# Designing a minibinder for a SprT-like protein

The target is a SprT-like domain-containing protein from a Planctomycetota bacterium.

Target sequence: MAQESPLDRERGNIAALLRDWPPGHIERLIQEQLFRWGAESLAEQLNWCWNPRLRTTIGRALLEEGLLELNPLLLGRHPEEMRGVVIHELAHLVVTARHGLRVAPHGAEWKNLMRLAGESTSATHNLNVDGLRASRRRRRRRRTVRIAGITWRRPRKK

Starting binder: MPYIKFKGVVEESDDPDYASLMVVILYVELKMTIRAIIKEEGELTEEEKKMFSEQLKELVRLGKKYGGLTEEELDKLVEIAMSQ

Predicted complex (target, then binder):
């Protein structure tokens, strides 16, 4: 009997996560929330991606890129956090788009968006980060892993 | 509203554990995307076939380089990619 590897367990967690969030569902969440914030015009400027190199950080906003990054390892372990993480990081991107980089990240503007969304900054309690801390021994040998995007936009009609 | 818009970050890495997890993600997302289109529209257009063929070939390359897929899954992807 082959021993289950750490990769096999994480693969299972990620597969289950993706069944809960099939293609288009993250985009729909983003678009719906931007609409609620009166920010739907930003949808074409903002993107999201998976980043498995995130360790103990469940998600982050790359403000200058307009990019929302999601940690598939932690979200696979805590799939219930998906909505809150997406909205949290999306709020940072909206604040930056509206007010620029000089606004406090968790200031009044951000708090207002979170309140309108009905979300709390304390939604990420008790995350299991076992085995996810960064390895310092790999810092010089690392290269960036890039994954090509998958995009299609409309129903096929001829 | 468009069906699906997905944009991943493609990076080269000498850390195969992280790269193999991205292979798994891309494999599942691509498979479910294709399945969803066929379910809604019956078949892929020629443009979609070309686009997905290119993505399938890249997924084969990444899977061979970094792992993350079973041998059966990889062999199946190679067969599909080469039939294009």
């Amino acid at each position: 009997m082959a021993q289950e590897s750490p990769l096999d367990r994480e693969r299972g967690n990620i597969a289950a996560l993706l069944r809960d969030w099939p293609p288009g569902h993250i985009e729909r969440l983003i678009q719906e929330q931007l609409f609620r914030w009166g920010a739907e015009s930003l949808a074409e400027q903002l993107n999201w991606c998976w980043n498995p190199r995130l360790r103990t950080t469940i998600g982050r906003a790359l403000l200058e890129e307009g990019l929302l990054e999601l940690n598939p390892l932690l979200l696979g372990r805590h799939p219930e956090e998906m909505r809150g993480v997406v909205i949290h990081e999306l709020a940072h991107l909206v604040v930056t788009a509206r007010h620029g980089l000089r606004v406090a990240p968790h200031g009044a503007e951000w708090k207002n968006l979170m309140r309108l969304a009905g979300e709390s900054t304390s939604a990420t309690h008790n995350l299991n980060v076992d085995g996810l801390r960064a390895s310092r021994r790999r810092r010089r040998r690392r290269r960036t892993v890039r994954i090509a995007g998958i995009t299609w936009r409309r129903p096929r009609k001829k | 509203m468009p069906y699906i818009k997905f944009k991943g970050v493609v990076e080269e890495s000498d850390d195969p554990d992280y790269a193999s997890l991205m292979v798994v993600i891309l494999y599942v997302e691509l498979k479910m995307t294709i399945r969803a289109i066929i379910k809604e529209e019956g078949e892929l257009t020629e443009e979609e076939k070309k686009m997905f063929s290119e993505q399938l070939k890249e997924l084969v390359r990444l899977g061979k380089k970094y792992g993350g897929l079973t041998e059966e899954e990889l062999d199946k992807l190679v067969e599909i990619a080469m039939s294009q």

All structures and changes in binding described here are predictions, not measurements.

## The binder's opening loop

Trial 1 combines K5Y, V10A and D14N, and is predicted to bind worse than the starting design. Binder Val10 rests against target Ile147, while Lys5 and Asp14 only graze the target. Alanine offers less hydrophobic surface, a possible cost, but the variant has no reliable pose to inspect.

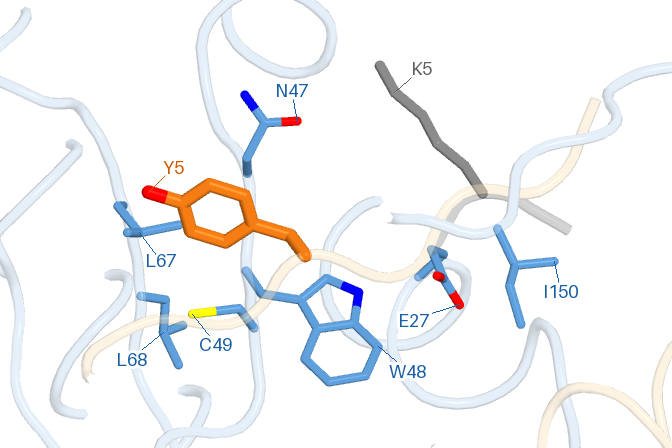
K5Y overlaid on the earlier pose, with the old side chain gray, the new one orange, and target residues including Glu27, Asn47 and Trp48 blue. The close-ups each come from a single predicted structure, whose polar contacts are dashed; the discussion ignores those that don't recur across predictions.

In trial 2, G8D, D14E and M22F are computed to be unfavorable. Binder Met22 lies against target Trp50, Pro52 and Ile147, where a rigid ring may fit less easily than flexible methionine. With the variant's placement uncertain, the two loop replacements remain suspects too.

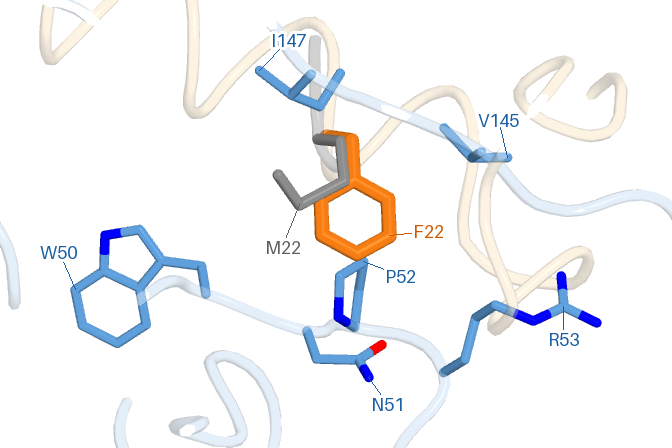
M22F overlaid on the earlier pose, near target Trp50, Pro52 and Ile147.

With I4L and F6D in trial 3, computed binding goes down. Binder Ile4 and Phe6 make backbone hydrogen bonds to target Trp152 and Ile150, respectively, and Phe6 also touches target Trp48 and Trp50. No dependable pose emerges, but a charged aspartate seems poorly suited to this greasy surface.

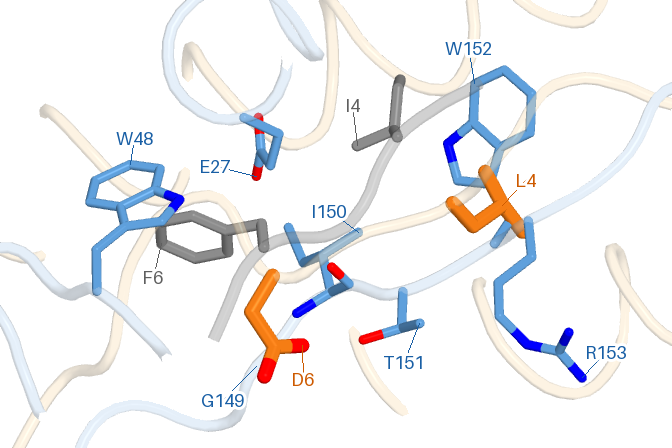
F6D and I4L overlaid on the earlier pose, beside target Trp48, Ile150 and Trp152.

Trial 4, I4Q with V10Y, is predicted to impair binding and leaves the pose unresolved. Glutamine puts a polar group where binder Ile4 meets target Pro23 and Trp152, and tyrosine adds bulk beside target Ile147. Either could disturb the fit.

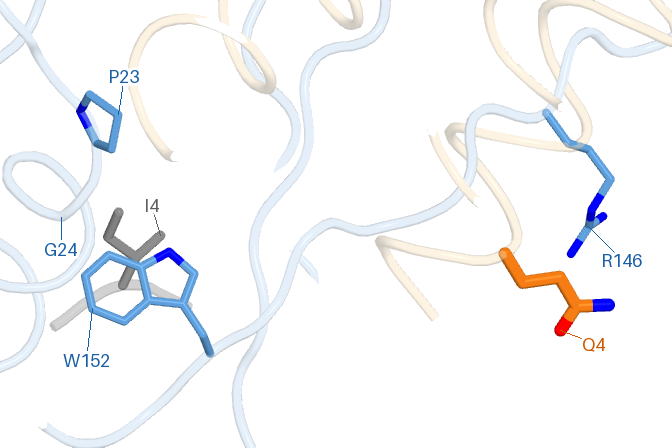
I4Q overlaid on the earlier pose, near target Pro23 and Trp152.

## The face of the first helix

Trial 5 brings D14E, M32Q and T33K, and is predicted to bind worse. Binder Met32 covers target Pro22 and Pro23, while Thr33 leans on target Trp152. These rings may prefer less polar neighbors, though the model cannot place the variant firmly.

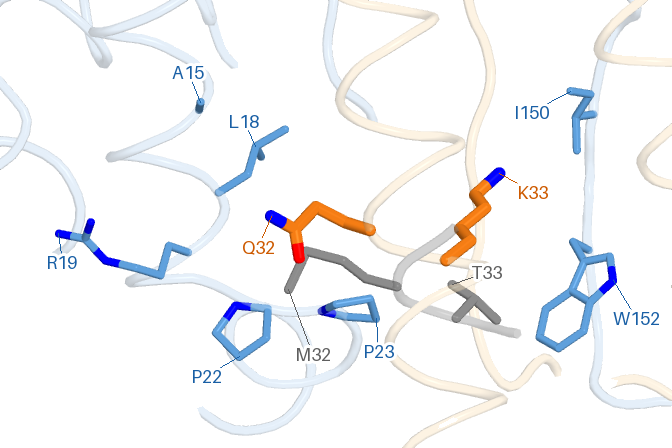
M32Q and T33K with target Pro22, Pro23 and Trp152.

In trial 6, L21R and E41D are predicted to improve binding, and both carry forward into the running best. Binder Leu21 touched target Leu7 and Leu73. Arginine keeps the Leu73 contact, reaches target Pro52 and forms a salt bridge with target Glu10, despite sitting near the like-charged target Arg55.

At binder position 41, a glancing contact with target Pro155 gives way to salt bridges with target Arg154 and Lys157. Binder Tyr18 loses its hydrogen bond to target Arg55. The new charge pairs plausibly outweigh that loss, but neither replacement is tested alone.

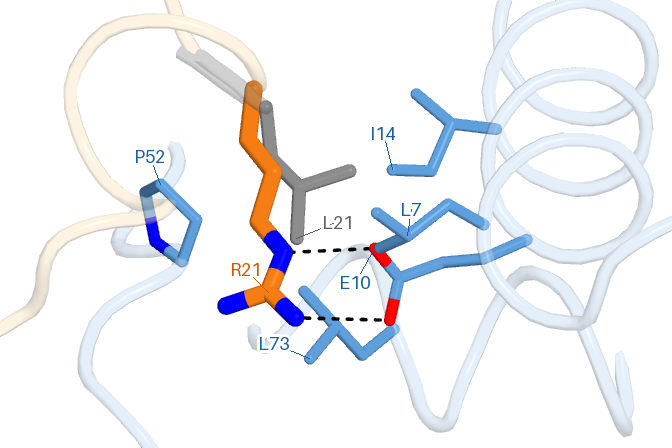
L21R among target Leu7, Glu10, Pro52 and Leu73.

Trial 7 makes K5N, R21F and S53K, and computed binding falls below the running best. Binder Phe21 gives up the salt bridge and settles against target Leu18, Trp50, Pro52 and Pro72. The pose shifts, and binder Val10, Tyr18 and Glu29 lose contacts, which may offset the new hydrophobic fit. Binder Asn5 and Lys53 make no lasting contact.

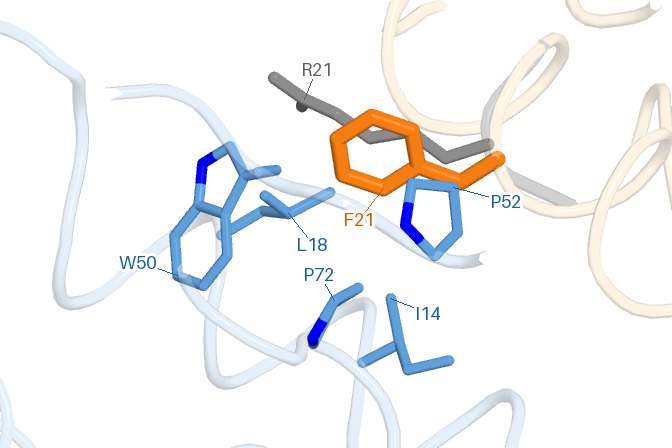
R21F near target Leu18, Trp50, Pro52 and Pro72, with the old binder overlaid on the new pose.

## Charged positions around the interface

Trial 8 pairs E12M with E29D and is predicted to bind far worse, with no trustworthy pose. Binder Glu12 only brushes target Arg143 and Val145, but Glu29 touches target Leu18 and hydrogen-bonds to target Trp50. Aspartate keeps the charge yet may be too short for that bond.

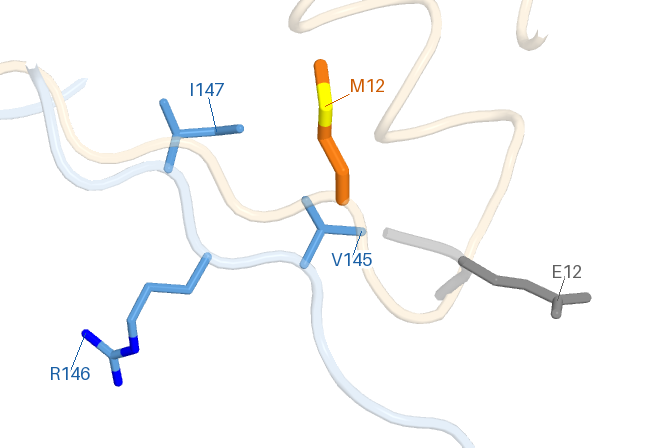
E12M overlaid on the earlier pose, beside target Val145, Arg146 and Ile147.

For trial 9, D14K, E40D and M51W are computed to be very unfavorable. Lysine reverses a charge beside target Arg142, aspartate shortens the binder's salt-bridge partner for target Arg154, and tryptophan adds bulk against target Trp152. Repulsion, reach and crowding are all candidates, and the uncertain pose cannot separate them.

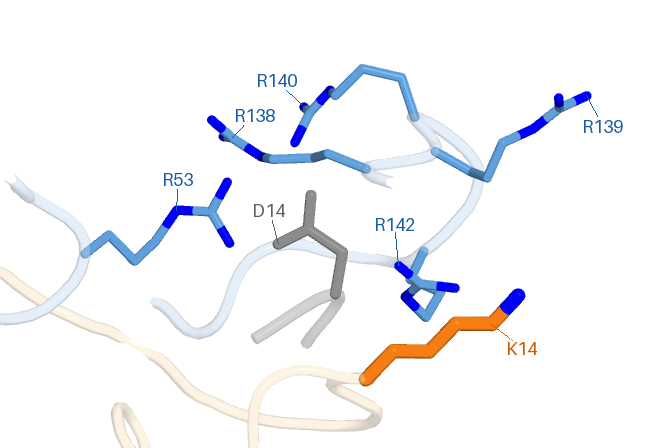
D14K overlaid on the earlier pose, near target Arg53, Arg140 and Arg142.

Under K5N, K7R and R21K in trial 10, computed binding drops sharply and the pose becomes unreliable. Binder Lys5 and Lys7 had little or no contact, and lysine at position 21 could in principle still pair with target Glu10. The contacts do not explain so large a loss.

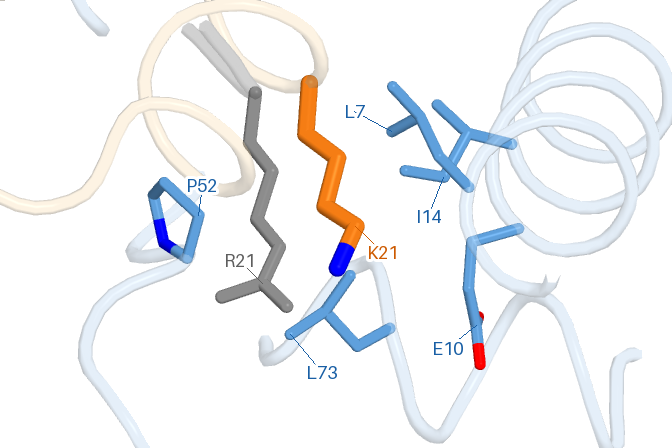
R21K with target Glu10, Pro52 and Leu73.

Trial 11 introduces K5S, E12L and D41W, and is predicted to bind much worse. Binder Lys5 and Glu12 are marginal contacts, whereas Asp41 pairs with target Arg154 and Lys157. Tryptophan cannot form those salt bridges, though without a settled pose their part in the loss is a guess.

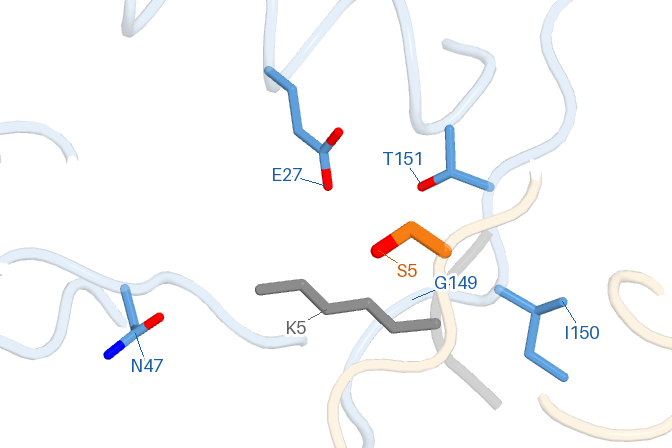
K5S near target Glu27, Asn47 and Ile150.

In trial 12, G8P, D15Y and D17E are predicted to improve binding greatly, and all join the running best. None of the new side chains holds a steady target contact, and binder position 15 even loses a salt bridge to target Arg55.

Elsewhere, binder Leu26 gains contact with target Ile147. Target Arg11 trades its bonds to binder Gly68 and Glu73 for a backbone hydrogen bond to Gly67 and contact with Leu69. The benefit may be indirect, with proline perhaps stiffening the loop, but no single replacement can take the credit.

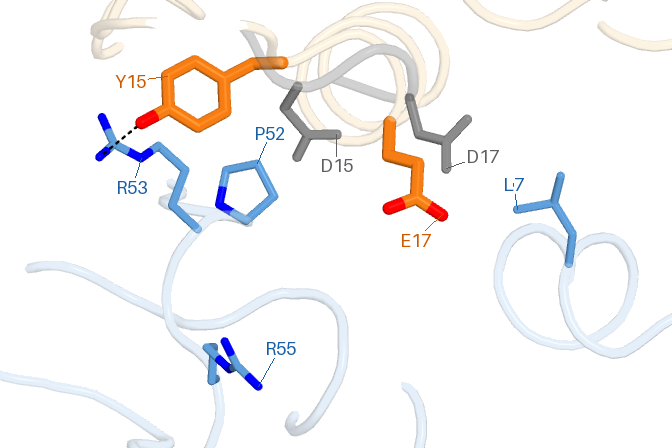
D15Y and D17E with target Pro52, Arg53 and Arg55.

## The patch around target Arg11

Trial 13, V24G with L77N, is predicted to impair binding severely and yields no clear pose. Binder Val24 and Leu77 both lie against target Arg11, and Leu77 also touches target Ala15. The replacements remove nonpolar surface that probably cradles the arginine's carbon chain, and both tend to weaken helices.

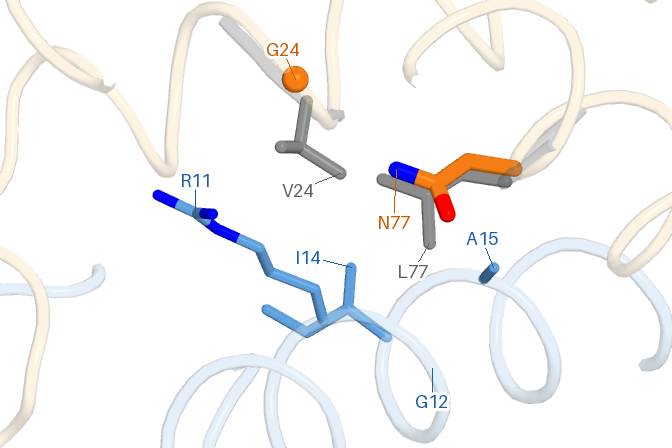
L77N and V24G overlaid on the earlier pose, beside target Arg11 and Ala15.

## The rim of the interface

With Y15S and D41W in trial 14, computed binding goes down steeply. By now binder Asp41 only skims target Lys158, and Tyr15 has no steady partner, so the contacts leave the result unexplained. The pose is again doubtful. D41W has accompanied a large predicted loss before, but is never tried alone.

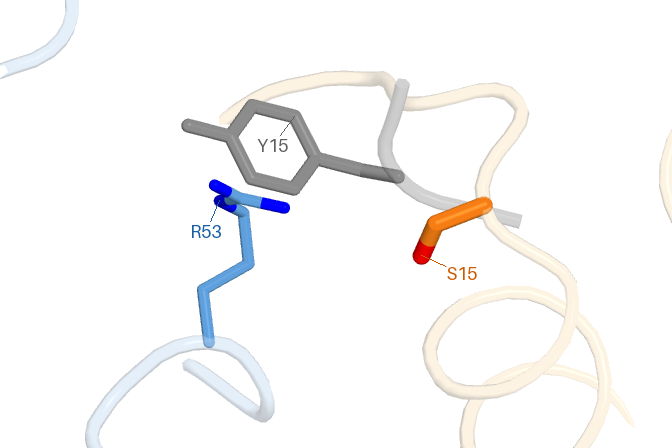
Y15S near target Arg53.

Trial 15 combines K5Q and M82F, and computed binding is essentially unchanged, so the running best stands. Binder Lys5's hydrogen bond to target Asn47 is exchanged for light contact with target Ile150, Thr151 and Trp152, while binder Glu12 gains a backbone bond to target Arg143. Binder position 82 has no steady contact either way.

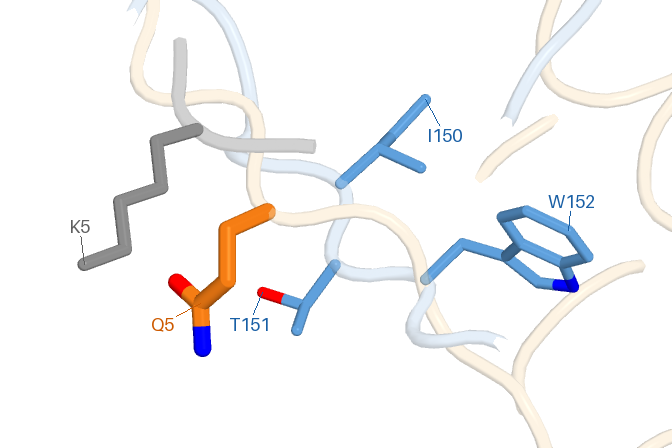
K5Q beside target Ile150, Thr151 and Trp152, with the old binder overlaid on the new pose.

Trial 16, K5Q with R21N, is predicted to bind about as well as the running best and is not kept. Binder Gln5 just grazes target Thr151, and Asn21 keeps target Pro52 but loses Glu10 and Leu73. The pose shifts: binder Leu26 and Gly67 lose contacts, while Ser20 hydrogen-bonds to target Arg11 and Met22 gains target Trp50 and Ile147. These gains may compensate, so the Glu10 salt bridge looks dispensable here.

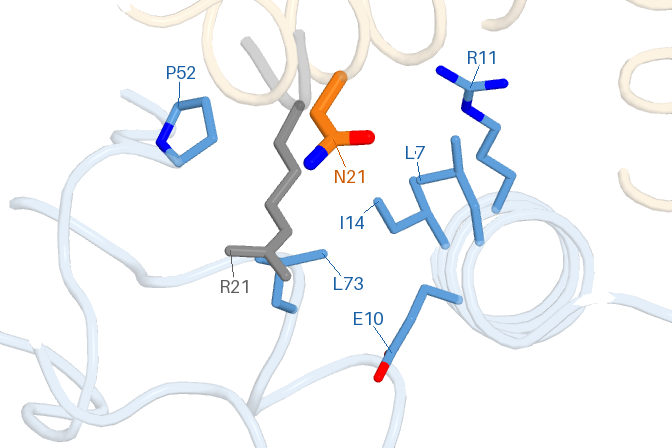
R21N among target Glu10, Arg11, Pro52 and Leu73.

## What this target wants

The best design overall comes from trial 12. It carries G8P, D15Y, D17E, L21R and E41D, and is predicted to bind far better than the start.

Final binder: MPYIKFKPVVEESDYPEYASRMVVILYVELKMTIRAIIKEDGELTEEEKKMFSEQLKELVRLGKKYGGLTEEELDKLVEIAMSQ

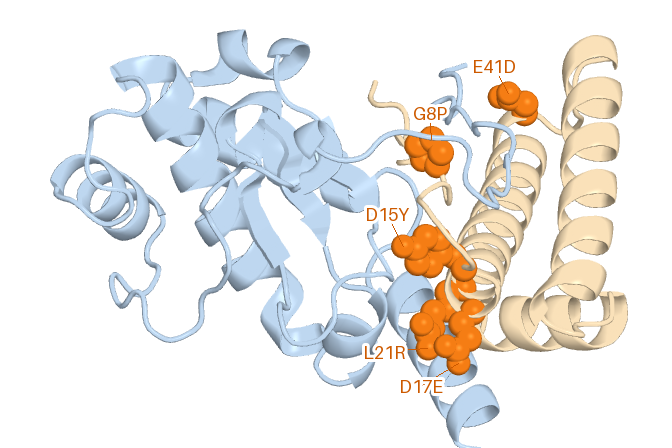
The final complex, with the target pale blue, the binder pale orange and side chains that differ from the start as orange spheres.

The predictions favor a largely hydrophobic face on the binder's first helix. Met22, Ile25, Leu26, Val28, Leu30 and Met32 cover a target surface that includes Leu18, Pro23, Trp50, Pro52, Ile147 and Ile150. Binder Ile4 and Phe6 extend that face toward target Trp152 and Ile150, while nonpolar Val24 and Leu77 flank target Arg11.

Among polar binder residues, they favor glutamate at position 29, long enough to reach target Trp50. Arginine at 21 pairs with target Glu10, though asparagine is tolerated alongside K5Q. Proline at 8, tyrosine at 15 and glutamate at 17 are favored as a set, and positions 5 and 82 allow some variation.

The predictions discourage making the hydrophobic contacts smaller or more polar, placing a positive charge at binder position 14 beside the target's arginine-rich tail, and putting tryptophan at binder position 41. Because every trial changes several residues, these are leads rather than rules for single positions.